A binder to MoaE, a molybdenum cofactor biosynthesis protein from Actinomycetes, faced a mixed surface at this site. Valines, a proline and tryptophans lay among glutamates, glutamines and backbone groups, so the problem was to cover the nonpolar parts without stranding polar atoms away from water.

Target sequence: MSVVHTAVSAQPLQPAQAEAEVWSAECGGVVLFCGIVRDHDGGKPVGRLSYTAHPSAEQVLAEVCAEVARKHQVRVWAAHRTGSLEIGDHALVAACASAHRAEAFAACAELIEQIKAQVPIWKEQFYTDGSKDWVGLS

Starting nanobody: EVQLVESGGGVVQPGGSLRLSCAASGFTSSKKWDYWYRQAAGIERELIATIANRGFTLYVDSVKGRFTISRDNSENTMYLQMNSLRAEDTGLYYCARLDLGDGPRVYWGQGTLVTVSS

Here is the predicted structure of the unmutated complex.
Amino acid sequence: MSVVHTAVSAQPLQPAQAEAEVWSAECGGVVLFCGIVRDHDGGKPVGRLSYTAHPSAEQVLAEVCAEVARKHQVRVWAAHRTGSLEIGDHALVAACASAHRAEAFAACAELIEQIKAQVPIWKEQFYTDGSKDWVGLS
Amino acid sequence: EVQLVESGGGVVQPGGSLRLSCAASGFTSSKKWDYWYRQAAGIERELIATIANRGFTLYVDSVKGRFTISRDNSENTMYLQMNSLRAEDTGLYYCARLDLGDGPRVYWGQGTLVTVSS
């Protein structure tokens, strides 16, 4: 029904905060998604990565979240990390809460796809062999 | 070689309509975000409309419901349909593109002037 929080943030993301804030007393279901930096991509070991956001990214994220919240009648929390990240860091945290689990799952699945498709944030991956790639979201 | 060129600006009465075009050439990437900005005299350039990589659109409140951004990928052109024009819409209109080709870059057009006056 509403967007609880959206951010594009250089600060570490807190999944527990998303779970706690997205819930309300009417909600019987919460779905949390964590996009986490892996130690491998494209068959190559990843050393570190960096996320950069276009100035429009926060507004696009907020509007994507609002549309998902309205369409599915759920509460939405989402934040994307920017800056330097290491293996195990959270790049994206998103949560959807609703009265029943079906809406929360459907909303979260759509939310993640829309964030990856629409929000202008990209990553630069630095591999352990010293090479790097430019990659869009994911 | 990479270029954005606006057209369609002009003089129009309050309540009138204009359609701006932004022709893109030299871009090879399919991952792009397109924007319209406007700049009134003495004011910083303002983002007014966005069409995201997969077609999601958004607008600032002052133009919402009056302006429509669209994109024709087959013609490499984006558009801004401006309806119910007001004197405060007068300004220089720029298109811009974030392109993720061989690294992320923002490209700008040169601008097209829109004047709303009786």
């Amino acid at each position: 029904m509403s967007v609880v929080h959206t951010a594009v943030s250089a600060q570490p993301l807190q999944p527990a905060q998303a779970e706690a804030e997205v819930w309300s007393a009417e909600c019987g279901g919460v779905v949390l998604f964590c996009g986490i930096v892996r130690d491998h991509d494209g068959g190559k070991p990843v050393g570190r990565l960096s996320y950069t956001a276009h100035p429009s990214a926060e507004q696009v994220l907020a509007e994507v979240c609002a549309e998902v919240a309205r369409k599915h009648q759920v509460r939405v929390w989402a934040a994307h990390r920017t800056g330097s990240l290491e293996i195990g860091d959270h790049a994206l945290v998103a949560a959807c809460a609703s009265a029943h689990r079906a809406e929360a799952f459907a909303a979260c699945a759509e939310l993640i796809e829309q964030i990856k498709a629409q929000v202008p944030i990209w990553k630069e991956q630095f591999y352990t062999d010293g090479s790097k790639d430019w990659v869009g979201l994911s | 070689e990479v270029q954005l060129v606006e057209s369609g600006g002009g003089v129009v009465q309050p309540g009138g309509s204009l359609r701006l075009s932004c022709a893109a050439s030299g871009f090879t990437s399919s991952k792009k975000w397109d924007y319209w900005y406007r700049q009134a005299a003495g004011i910083e350039r303002e983002l007014i409309a966005t069409i995201a990589n997969r077609g999601f659109t958004l607008y600032v409140d002052s133009v919402k419901g009056r302006f429509t951004i669209s994109r024709d990928n087959s013609e490499n052109t984006m558009y801004l349909q401006m309806n119910s024009l007001r004197a405060e819409d007068t300004g220089l209109y720029y298109c811009a593109r974030l392109d993720l080709g061989d690294g992320p870059r923002v490209y700008w057009g040169q601008g097209t002037l829109v004047t709303v006056s009786s």

Residues were numbered sequentially along each chain, with no antibody scheme. Every structure and binding outcome here came from computation, and none was measured.

The first trial replaced W with H at position 33, in the binder's CDR1. The tryptophan had hydrogen-bonded to the backbone of target Q118 and rested against Q118, V119 and P120. Predicted binding worsened greatly, and the variant could not be placed reliably. Histidine was probably too small to cover this patch.

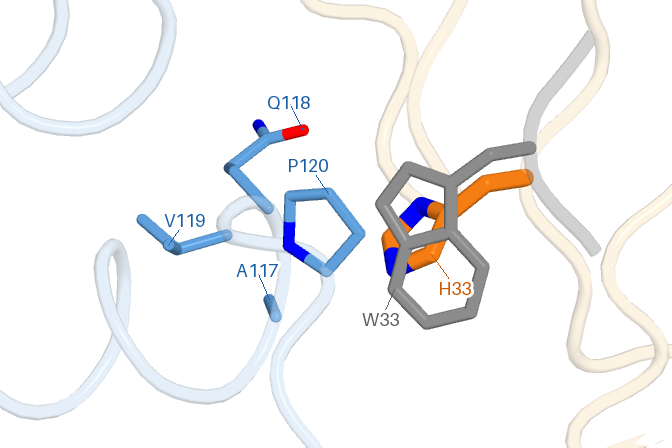
H replacing W at position 33 near target A117, Q118, V119 and P120, with the old side chain gray, the new orange and target residues blue. Throughout, dashed lines are the polar contacts of just the one model drawn; the text goes by what most predictions agree on, which may be fewer bonds.

The next trial combined Y to F at position 35 (CDR1), G to A at position 55 (CDR2) and L to F at position 100 (CDR3). Y35 had hydrogen-bonded to target H54 and S56, while G55 grazed target Q118 and L100 grazed target W122 and G136. The target was predicted to find this a looser partner. F35 kept only a nonpolar contact with target H54, A55 changed little, and F100 met target W122. Losing the tyrosine hydroxyl was a plausible cause, though it was not isolated.

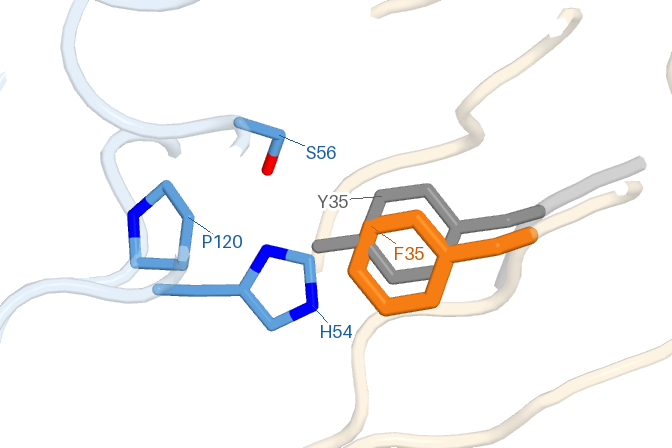
Y to F at position 35, near target H54, S56 and P120.

Then came L to H at position 58, where the CDR2 leucine lay against Q59 and V60 on a target helix. The replacement sharply reduced predicted affinity and left no dependable pose. A polar ring may have been a poor match for the valine's hydrocarbon surface.

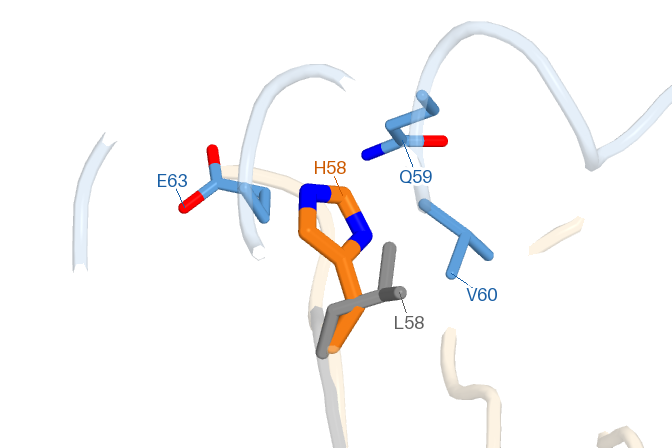
L to H at position 58, overlaid on the earlier pose near target Q59, V60 and E63.

Next door, Y to L at position 59 removed a ring that only brushed target Q59. The modelled complex formed more readily, and this became the best design so far. L59 made no lasting contact, but binder R54 now leaned on target Q118, suggesting an indirect adjustment of CDR2.

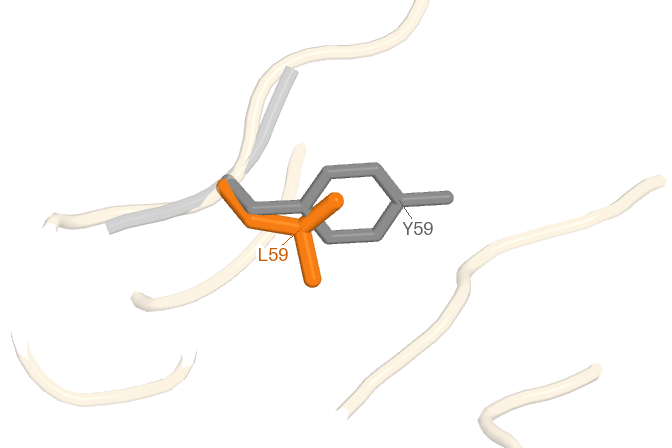
Y to L at position 59 of the binder.

In CDR3, a trial changed P to M at position 104, where proline sat against target W122 and W134. The outcome was a steep decline in predicted binding, with no trustworthy placement. Proline's compact ring likely both fitted the tryptophans and restrained the loop, which flexible methionine could not do.

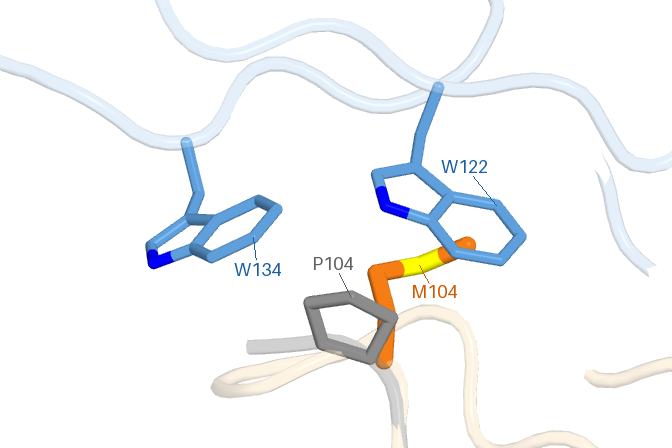
P to M at position 104, overlaid on the earlier pose near target W122 and W134.

Another trial joined W to S at position 33, A to G at position 52 and G to R at position 103. W33 had covered target Q118, V119, P120 and L137, A52 had touched target Q118, and G103 had skimmed target W134. Together the replacements made computed binding far worse, and the pose was uncertain. Removing W33 was the leading suspect, given the first trial, but the others could have contributed.

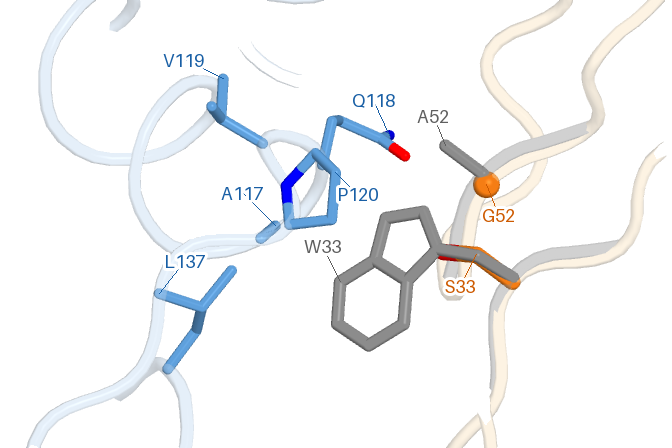
W to S at position 33 and A to G at position 52, overlaid on the earlier pose near target A117, Q118, V119, P120 and L137.

G to V at position 103 then changed only that glycine at the edge of target W134. The target was expected to find an essentially unchanged partner, and glycine stayed. Valine also merely skimmed W134, so its bulk apparently bought little. Contacts of binder R54 with target Q118 and binder F56 with target E67 lapsed without evident cost.

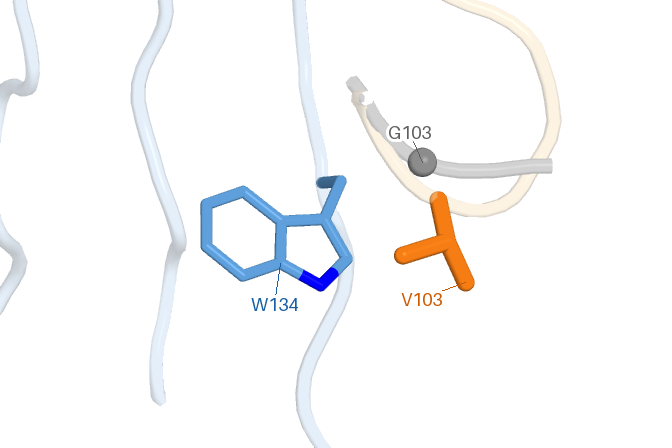
G to V at position 103, near target W134.

The following trial put F to L at position 56, whose CDR2 ring had spanned target E63, V64, E67 and Q118. The replacement enhanced predicted affinity and was carried forward alongside L59. Leucine kept the contacts with E63, V64 and E67 and released Q118. A smaller, branched side chain perhaps fitted better against the valine and the glutamates' carbon stems.

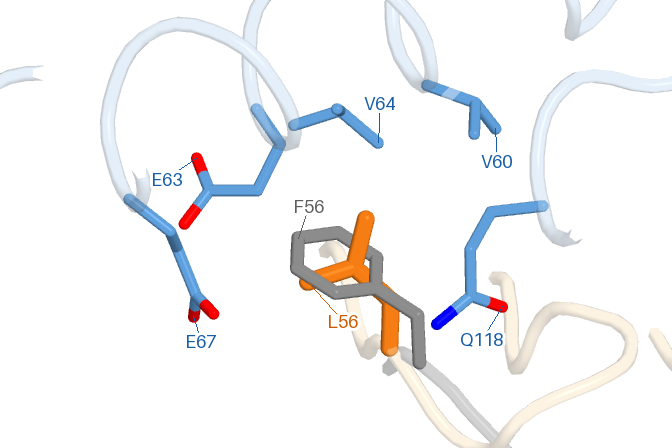
F to L at position 56, near target V60, E63, V64, E67 and Q118.

CDR2 next received R to K at position 54, L to H at position 56 and L to H at position 58. R54 had touched target A117 and Q118, and the leucines had lined the target helix from Q59 to E67. The complex formed much less readily in the prediction, with no reliable pose. H58 had been damaging alone and could have accounted for this, leaving the other replacements unjudged.

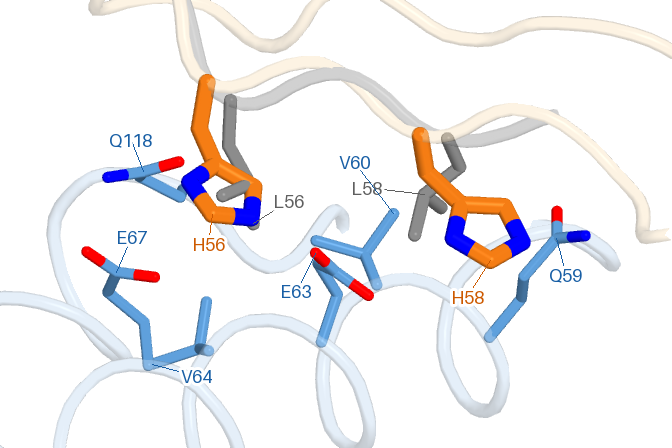
L to H at positions 56 and 58, near target Q59, V60, E63, V64, E67 and Q118.

A further trial combined N to R at position 53 with L to F at positions 98 and 100. N53 had hydrogen-bonded to the backbone of target A117, L98 had touched target H54 and W122, and L100 had touched target W134 and L137. The outcome was a large predicted decline. R53 bonded instead to the backbone of target L137 and S138, F98 added target P120, and F100 spread over target W122, W134, V135 and G136. Broader contact did not mean better fit: crowding or the lost A117 bond may have outweighed it.

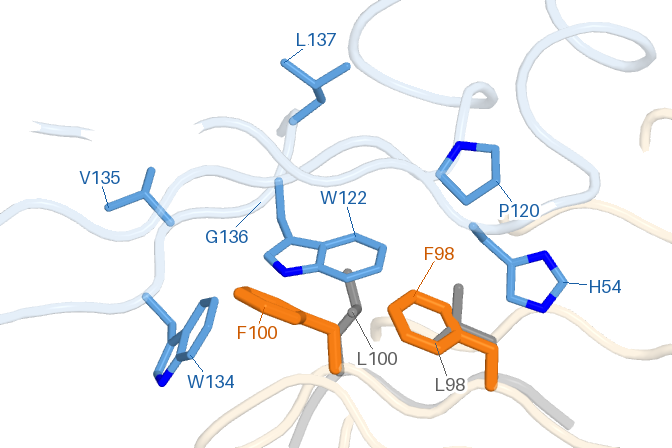
L to F at positions 98 and 100, near target H54, P120, W122 and W134 through L137.

S to D at position 30 altered a CDR1 residue with no persistent target contact. It left predicted binding about the same and was not kept. Aspartate made no steady contact either, its charge presumably remaining in water.

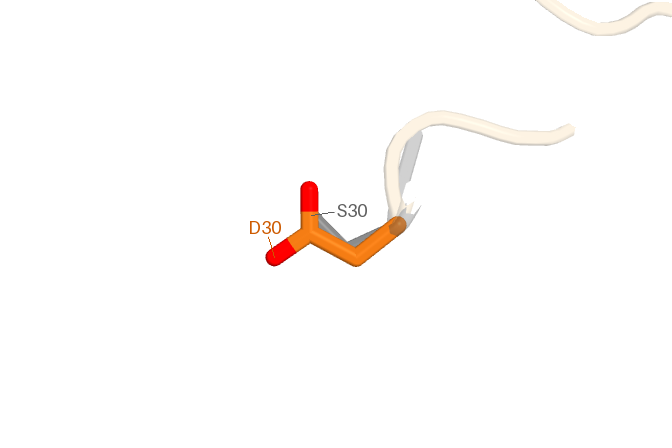
S to D at position 30 of the binder.

The next trial made K to N at position 31, N to A at position 53 and L to H at position 56. K31 had no regular partner, N53 had bonded to target A117, and L56 had rested on target E63, V64 and E67. The target was predicted to find this a far looser partner. Neither N31 nor A53 held a contact, and H56 moved to target A117 and Q118 as the pose shifted. Binder W33 lost packing, binder Y35 lost its bond to target H54, and binder D61 approached the like-charged target E63. Losing the N53 and L56 anchors together may have let the binder slide.

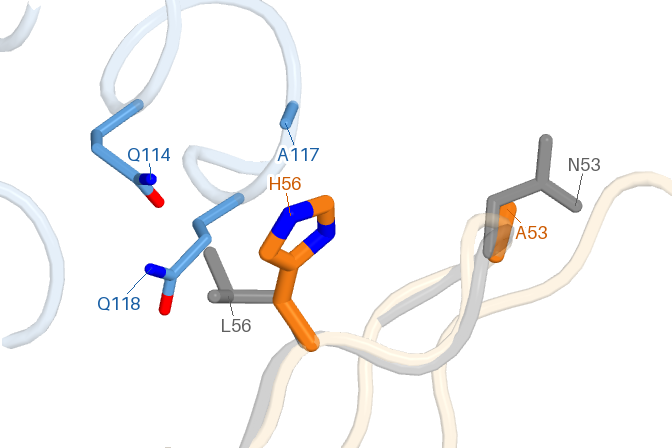
L to H at position 56 and N to A at position 53, with the old binder overlaid on the new pose near target Q114, A117 and Q118.

V to E at position 106 changed a CDR3 valine that scarcely reached target H54. The replacement was neutral for predicted affinity and was not adopted in this trial. Glutamate hydrogen-bonded to that histidine, but the cost of shedding water may have cancelled the gain.

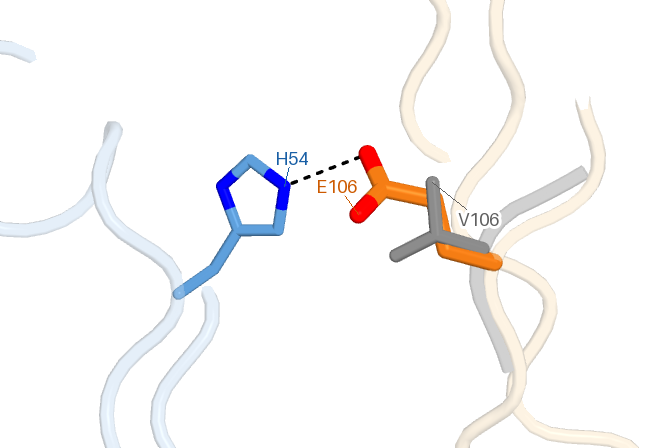
V to E at position 106, near target H54.

Another trial grouped L to V at position 58, D to S at position 102 and V to E at position 106. L58 had touched target Q59, V60 and E63, D102 had no stable contact, and V106 had grazed target H54. The modelled complex formed more readily, and all three entered the best design so far. V58 kept leucine's partners, S102 brushed target W134, E106 bonded to target H54, and binder L100 gained target W122. Since E106 alone was neutral, the benefit probably involved V58, S102 or the combination.

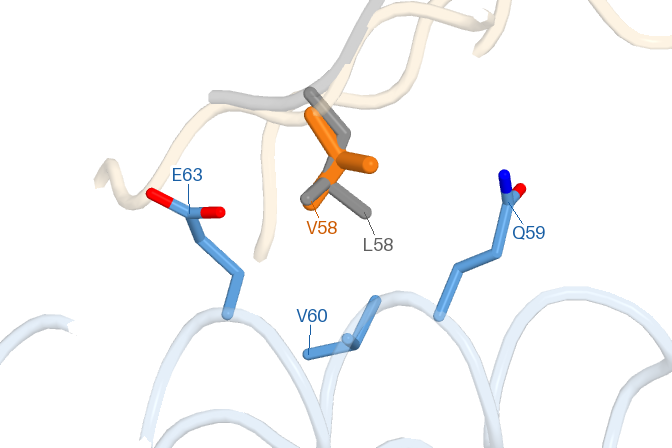
L to V at position 58, near target Q59, V60 and E63.

R to E at position 54 reversed the charge of a residue that lay against target A117 and Q118 and bonded to Q118 through backbone. The predicted outcome was no appreciable change, and arginine stayed. E54 retained that bond and the A117 contact, while binder L56 gained target Q118 and binder L100 lost target W122. Charge apparently mattered little here.

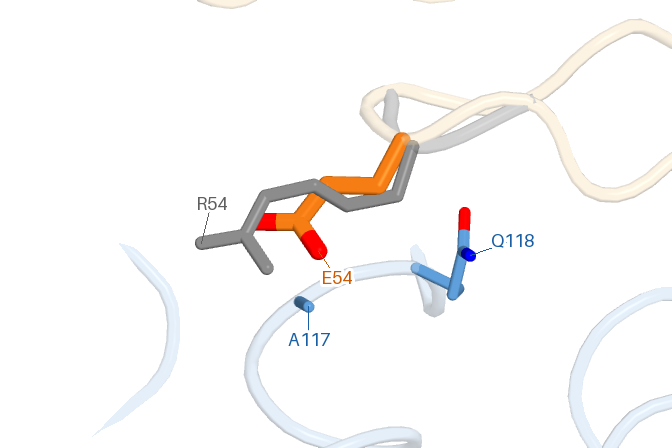
R to E at position 54, near target A117 and Q118.

The best design overall carried L56, V58, L59, S102 and E106, and was predicted to bind far better than the start, with a confidently modelled interface.

Final sequence: EVQLVESGGGVVQPGGSLRLSCAASGFTSSKKWDYWYRQAAGIERELIATIANRGLTVLVDSVKGRFTISRDNSENTMYLQMNSLRAEDTGLYYCARLDLGSGPREYWGQGTLVTVSS

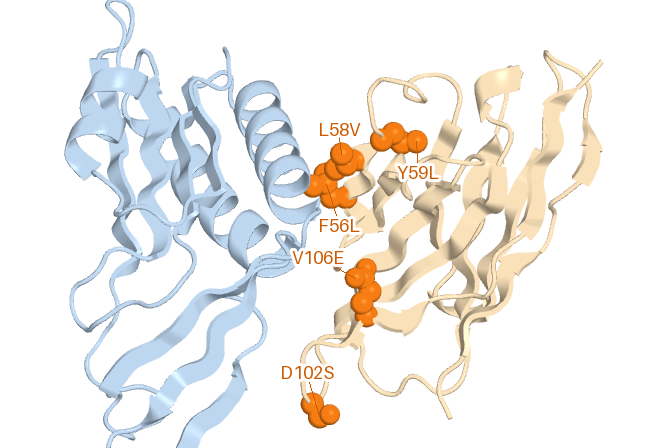
The final complex, with the target pale blue, the binder pale orange and side chains differing from the start as orange spheres.

The predictions favored a binder with tryptophan at position 33 over target Q118 and P120, proline at 104 against target W122 and W134, and modest aliphatic side chains at 56 and 58 along the target helix. Less directly, combined trials supported hydrogen bonding from binder Y35 and N53 and keeping leucines at 98 and 100. Leucine was preferred to tyrosine at binder position 59, while positions 30, 54, 103 and 106 tolerated the single replacements tried. The changes to avoid were shrinking W33, putting methionine at 104 and setting histidine against the helix, especially at 58.